A binder for this site on the DUF1697 domain-containing protein from Flavobacterium has to satisfy a largely polar surface. Loops, strands and helices present backbone groups, amide side chains and positive charges, with a few nonpolar side chains among them, and any polar group the binder covers needs a partner to replace the water it loses. All structures and binding outcomes here are computer predictions, not measurements.

Target: MKSYVALLRGINVSGQKLIKMETLRKVMEDFGFQNIKTYIQSGNILFDTTGNMTPETLEKQIHDLIEAHFGFDVSVVVTDREMLQWISVNNPYLKEKEIDLKKLYVTFLDSEPSKENIQTLLNANFEPDEIILKGRIIFMKYNNPAGNSKLNNKLIENKLKVTATARNWNTTLKLLALFEERVVS

Starting design, a 70-residue minibinder: NEKIKLMIELMAKEARPEYRQELVDELKSGTLDKEKMLSYLPDDEDIKQYMRDNFKFYQENKEEFIKVGQ

Predicted structure:
């Protein structure tokens, strides 16, 4: 058994792609995923599965389950408990004195972008907001209110040419805390 | 209108348990305001942003929410 989190994008917002978390958990259980737990209606799903599955395989399986059962094309990014643990202690913005944690976000990528595409993103103008990219993770700090930021998911995906989804720092840490609860038995 | 009923259910589940019924009642009566809605939520920016986006949808579709409450 290995533990994963699936991060869904663009569900349950503005009357679109409406999915009950209870139904989604049952669909995933019936497929064979185990220990299903969801957090927030935006679709953060903790689960276990047997064998050594790749994130890419899991992303496709979950995408296809959602499409078959609900009729929606939902982008899915899969990561694991080990990556969340690494993120929790390696966010470079945590070294800043007096950092406001509510400004911090993590963007999860479904694959590692090319160096060329990374440079294209870094050349885009999104000041005063900041990013630090590490592999498949973007650590983000919003220095202006999020409503006016040019640093959004559309910009990131257009420049990096990969699927991206963001969560705030508190949500990221909560997902890891939910895994720690499950292993204490 | 099943879409609106489901929207109310999804929004209510993000509220702290002690405020869920108040949130539902105010959505169905068309009396919910943004500050009151935010006061019902846990202190989590993803929850707040999710609810702000759906509050905008509520404002644009208020008559449909009121119809569900009738």

The binder meets the target through helix 1, helix 4 and the loop before helix 4. Each mutant is compared with the parent, the best design so far. Substituted residues always belong to the binder, and the partners they touch to the target.

The first mutant combines E9->Q, D44->S and F57->L. In the parent, E9 forms a salt bridge with K20 while lying near E22, D44 hydrogen-bonds to Y39, N170 and T171, and F57 rests against S14 and G15. The result is a large predicted loss, with no reliable placement on the target. Three separate contact points change at once, so the blame cannot be assigned.

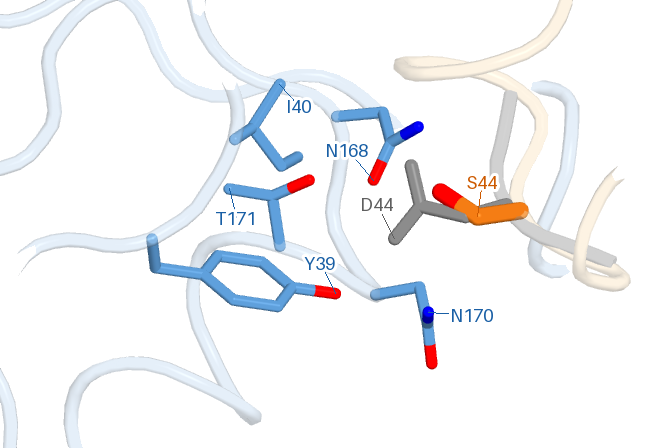
D44->S overlaid on the parent's pose near target Y39, N170 and T171, with the old side chain gray, the new one orange and target residues blue. Here and below, any dashes link polar atoms that lie close in one sampled model; only those that persist from model to model count as bonds in the text.

Next come E14->R, D43->S and D53->G. E14 lies against I40 and Q41 and hydrogen-bonds to the Q41 backbone, D43 pairs with K102, and D53 grazes V13 and S14. This mutant is expected to be a much weaker binder, and its position is uncertain. Charge reversal, a missing salt bridge and a helix-loosening glycine could each contribute.

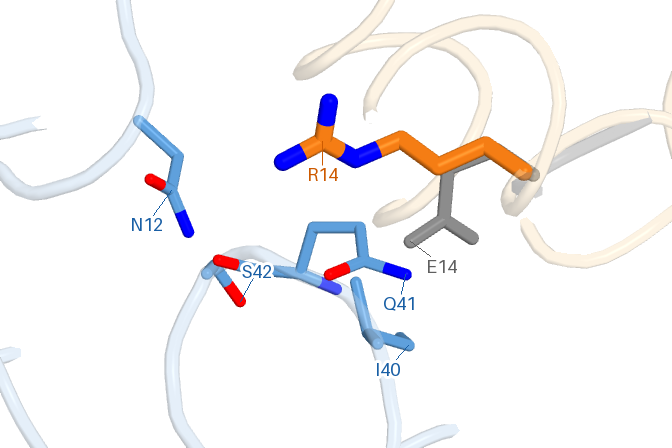
E14->R overlaid on the parent's pose beside target I40 and Q41.

E9->I and E14->D alter the partners of K20 and Q41, while E45->Y replaces a residue that only brushes K102, Y105 and N168. A large predicted loss follows, without a dependable pose. Isoleucine cannot form a salt bridge, and aspartate may be too short to reach Q41.

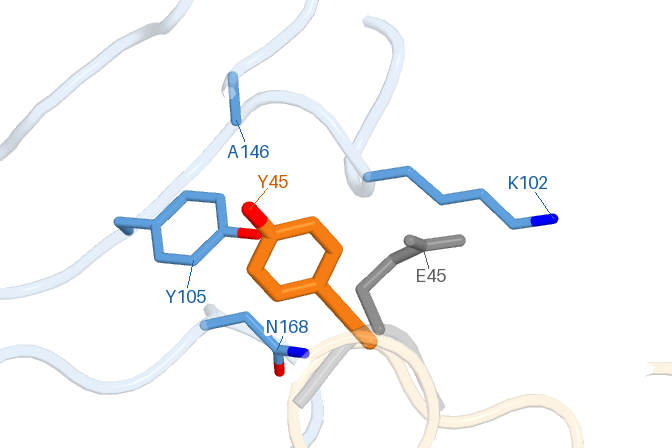
E45->Y overlaid on the parent's pose near target K102, Y105 and N168.

Another mutant carries K3->R, E14->I and D46->K. K3 touches G15 and L18, E14 holds Q41, and D46 sits against R167 and N168, hydrogen-bonding to the N168 backbone and T171. Predicted binding is far weaker, and no clear pose emerges. A lysine beside the target's R167 may be repelled, though the change at 14 is also suspect.

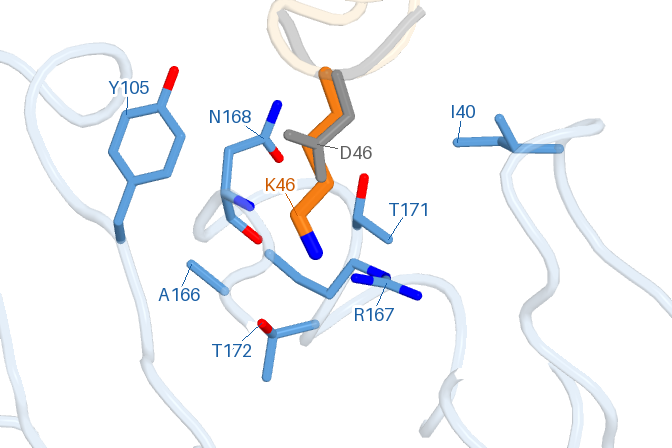
D46->K overlaid on the parent's pose near target R167, N168 and T171.

L10->M, N54->D and F57->L all affect contacts with the target's N12 to G15 loop. L10 touches N12 and Q41, N54 hydrogen-bonds to the backbone of N12 and S14, and F57 covers S14 and G15. The outcome is a predicted loss, with an unreliable pose. Aspartate lacks asparagine's hydrogen-bond donor, which may matter against backbone carbonyls.

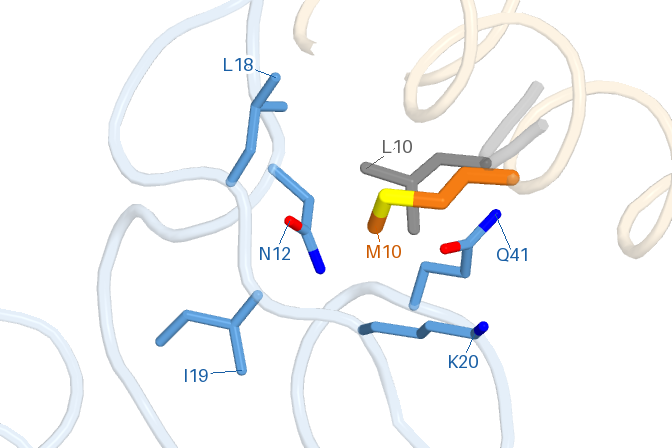
L10->M among target N12, L18 and Q41.

D46->E alone lengthens the acid that touches R167, N168 and T171. It gives a predicted gain and becomes the parent. E46 hydrogen-bonds to N168 and T171 and now lies against I40 and N170, so the extra methylene probably lets it fit this polar patch better.

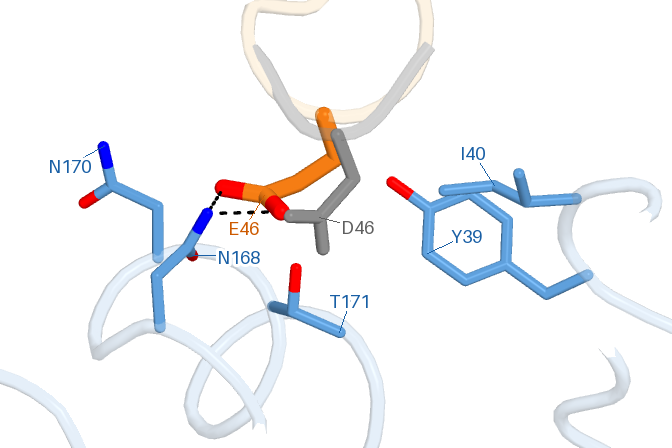
D46->E near target I40, N168, N170 and T171, with the old binder overlaid on the new pose.

On that parent come E46->Q, Y50->T and D53->F. E46 has the contacts just described, Y50 hydrogen-bonds to the N12 backbone and touches V13, I40, Q41 and S42, and D53 skims V13. The mutant is expected to be a stronger binder, and all three substitutions carry forward. Q46 lies against Y105, R167 and N168 and hydrogen-bonds to the backbone of A166 and N168, while T50 and F53 both meet V13. Elsewhere, binder K13, D43 and D44 gain contacts with Q41, K102 and N168, respectively, as binder K3, L10 and E14 each shed one. An amide facing exposed backbone and a ring covering valine are plausible benefits, but neither is isolated.

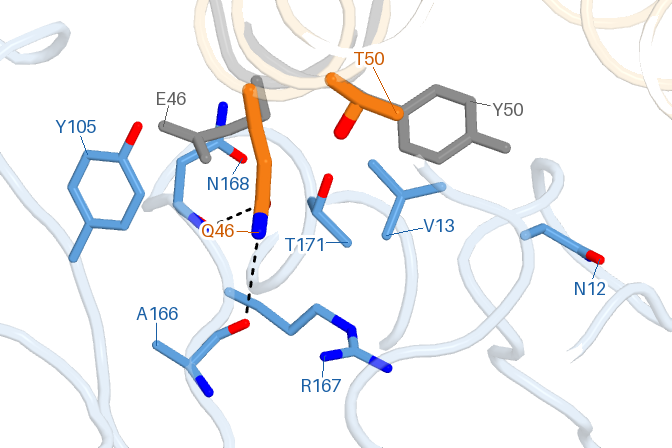
E46->Q and Y50->T near target V13, Y105, A166 and N168, with the old binder overlaid on the new pose.

K3->R, Q46->N and F57->L then change the residues touching G15, the A166 to N168 strand, and the S14 and G15 pair, respectively. The predicted loss is large, and the pose is uncertain. Asparagine keeps the amide but may not reach as far, though the other substitutions could equally be responsible.

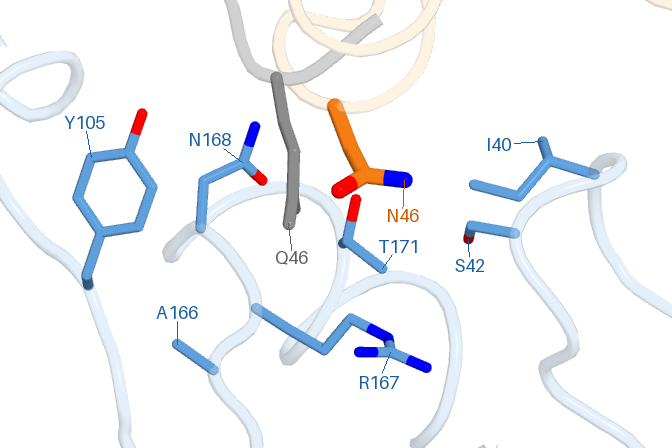
Q46->N near target Y105, A166, R167 and N168.

Q46->D by itself returns the starting residue to the position that bonds with the A166 and N168 backbone. This is a predicted loss. D46 hydrogen-bonds to N168 and T171 but misses A166 and Y105, and binder K48 now sits near the like-charged K102. Glutamine's greater reach and its ability to donate hydrogen bonds probably explain the difference.

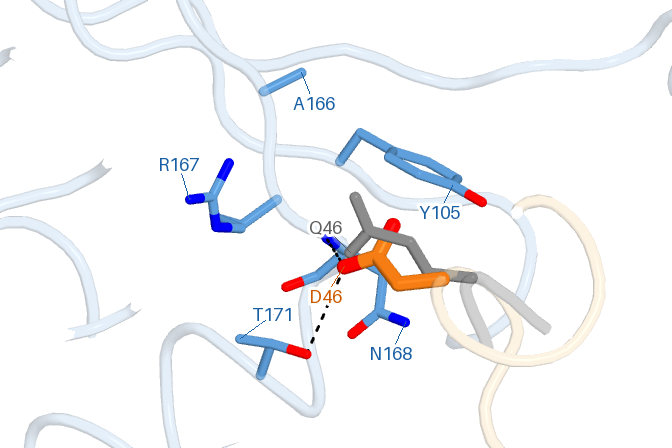
Q46->D beside target Y105, A166, N168 and T171.

The next mutant has L10->E, N54->Q and F57->M. In this parent, L10 touches N12 and L18, N54 bonds to the S14 backbone, and F57 lies on S14 and G15. It is expected to be a far weaker binder and has no trustworthy pose. Burying a charge beside L18 could be costly, as could disturbing either loop contact.

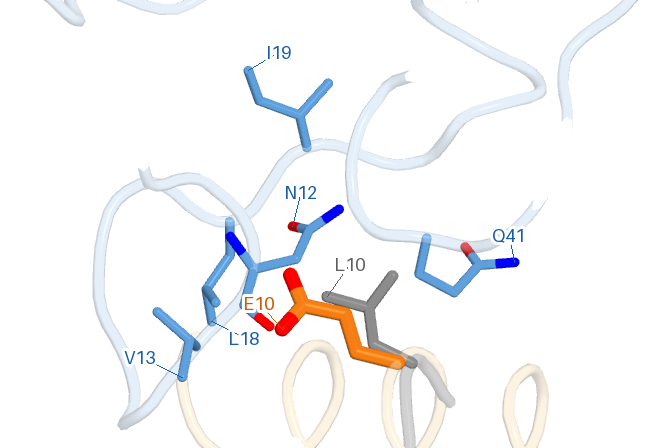
L10->E overlaid on the parent's pose near target N12 and L18.

Q46->D, at the strand contact, is now paired with F57->Y, over S14 and G15. Together they give a predicted loss. Y57 keeps both loop contacts, D46 again misses A166, and binder D44 gains a bond to T171 while binder K48 approaches K102. Since Q46->D alone also loses ground, tyrosine may be tolerated, but it does not rescue the design.

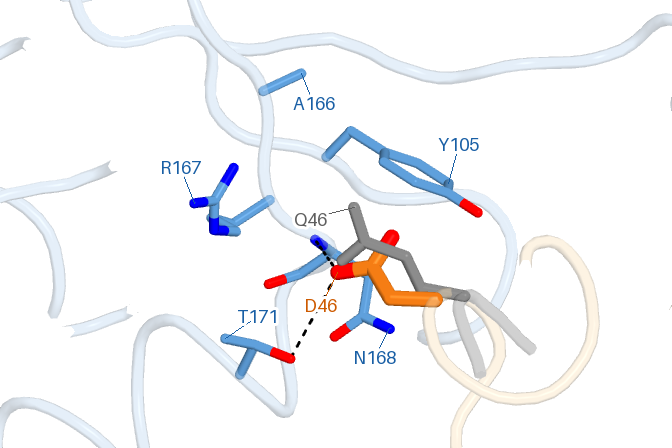
Q46->D among target Y105, R167, N168 and T171.

L10->Q, K13->R and F57->M follow. L10 touches N12 and L18, K13 pairs with E22 and leans on Q41, and F57 covers the loop. A large predicted loss leaves the binder's placement unclear. Arginine preserves the charge, so the polar residue at 10 or the missing ring at 57 seems a likelier cause.

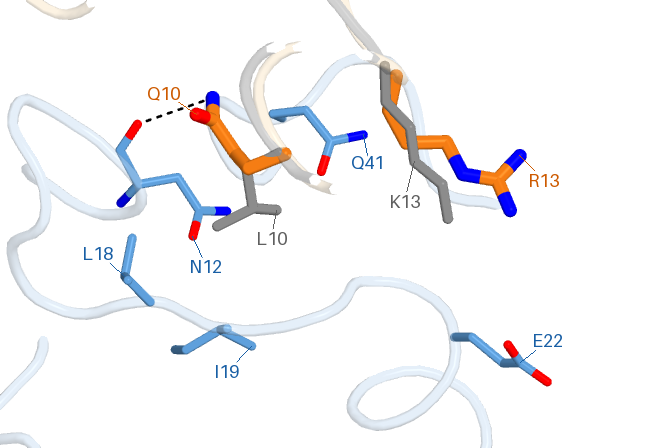
L10->Q and K13->R near target N12, L18, E22 and Q41.

F57->L alone changes the side chain lying on S14 and G15. The predicted loss is large, and no reliable pose remains. Glycine leaves the backbone exposed, and a flat ring probably covers it better than branched leucine can. This substitution may account for much of the loss in earlier mutants that contain it.

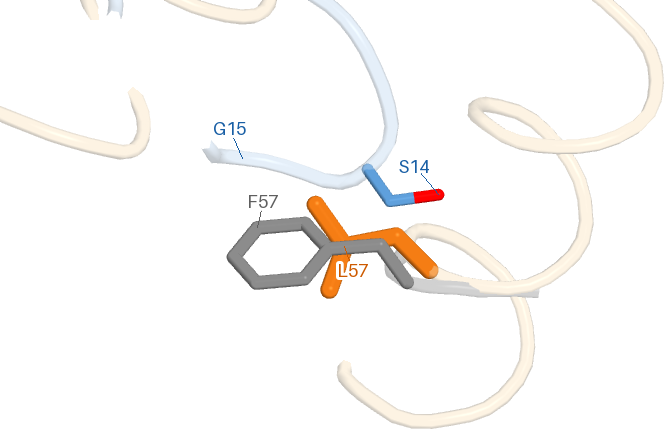
F57->L beside target S14 and G15.

D44->E and N54->Q each add a methylene, where D44 hydrogen-bonds to N168 and N170 and N54 to the S14 backbone. The mutant is expected to be a much weaker binder, with its position unresolved. The chemistry is unchanged, which suggests that at least one of these contacts depends on a short side chain.

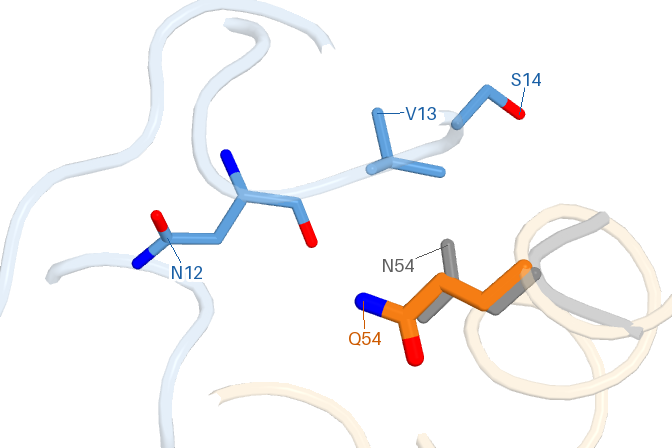
N54->Q overlaid on the parent's pose beside target N12, V13 and S14.

M7->S and L10->I reshape helix 1, where M7 touches G15 and L18, and L10 touches N12 and L18. The pair yields a predicted gain and becomes the parent. S7 only grazes its partners, while I10 keeps both contacts and adds Q41. Less bulk at 7 may let the helix settle and isoleucine fit better, but the two effects are not separated.

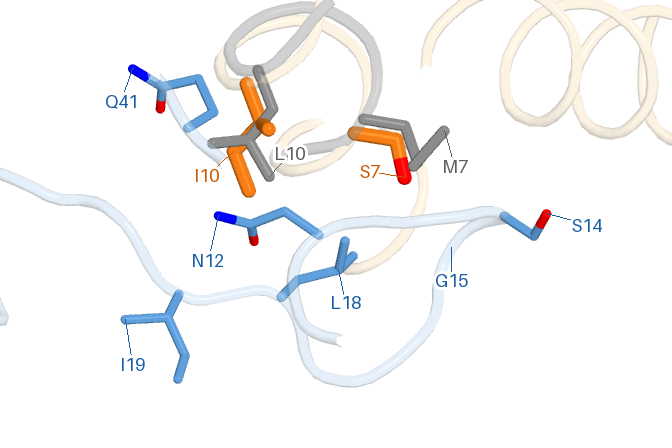
L10->I and M7->S near target N12, G15, L18 and Q41.

K3->Y, L6->V and E14->A replace the residues touching G15, the L18 and K20 pair, and Q41, respectively. The result is a large predicted loss. The binder shifts, none of the new residues holds a lasting contact, and binder I10 leaves Q41. Shortening both 6 and 14 may remove too much of helix 1's grip.

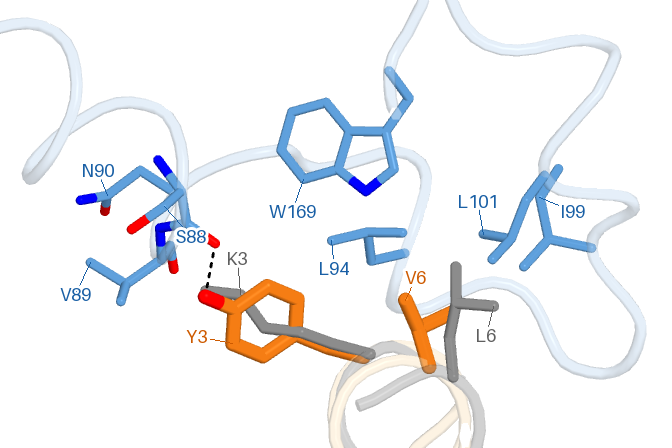
K3->Y and L6->V with target V89, L94, I99 and W169, the old binder overlaid on the new pose.

The best design overall carries M7->S, L10->I, D46->Q, Y50->T and D53->F. It has a confidently modelled interface and is expected to be a much stronger binder than the starting design.

Final design: NEKIKLSIEIMAKEARPEYRQELVDELKSGTLDKEKMLSYLPDDEQIKQTMRFNFKFYQENKEEFIKVGQ

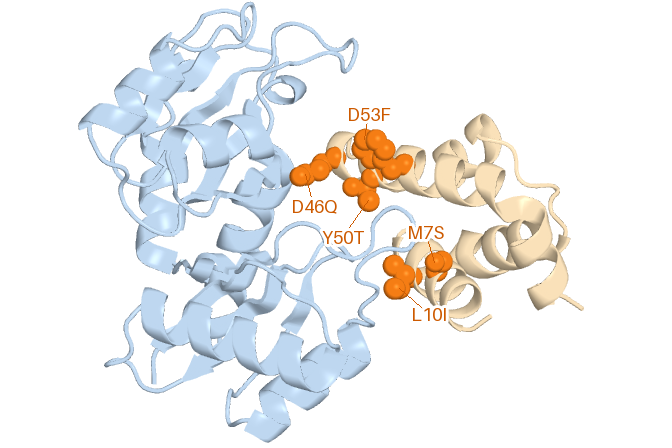
The final complex, with the target pale blue, the binder pale orange and side chains that differ from the start as orange spheres.

The predictions favor two features most clearly: a long polar side chain at binder position 46, with glutamine reaching the target's A166 and N168 backbone, and an aromatic ring at 57 over S14 and G15. Aspartate at 46 and leucine at 57 each give a predicted loss on their own.

The remaining preferences rest on combined substitutions and modelled contacts. They favor the binder's short polar D44 and N54 for hydrogen bonds to target N168, N170 and S14, and its nonpolar I47 and F53 against target I40 and V13. On helix 1, they favor leucine at 6 and isoleucine at 10 around target L18, a small residue at 7, and glutamates at 9 and 14 for target K20 and Q41. Polar residues at 10, a positive charge at 46, replacing E14, and lengthening 44 and 54 together appear only in predicted losses and are best avoided.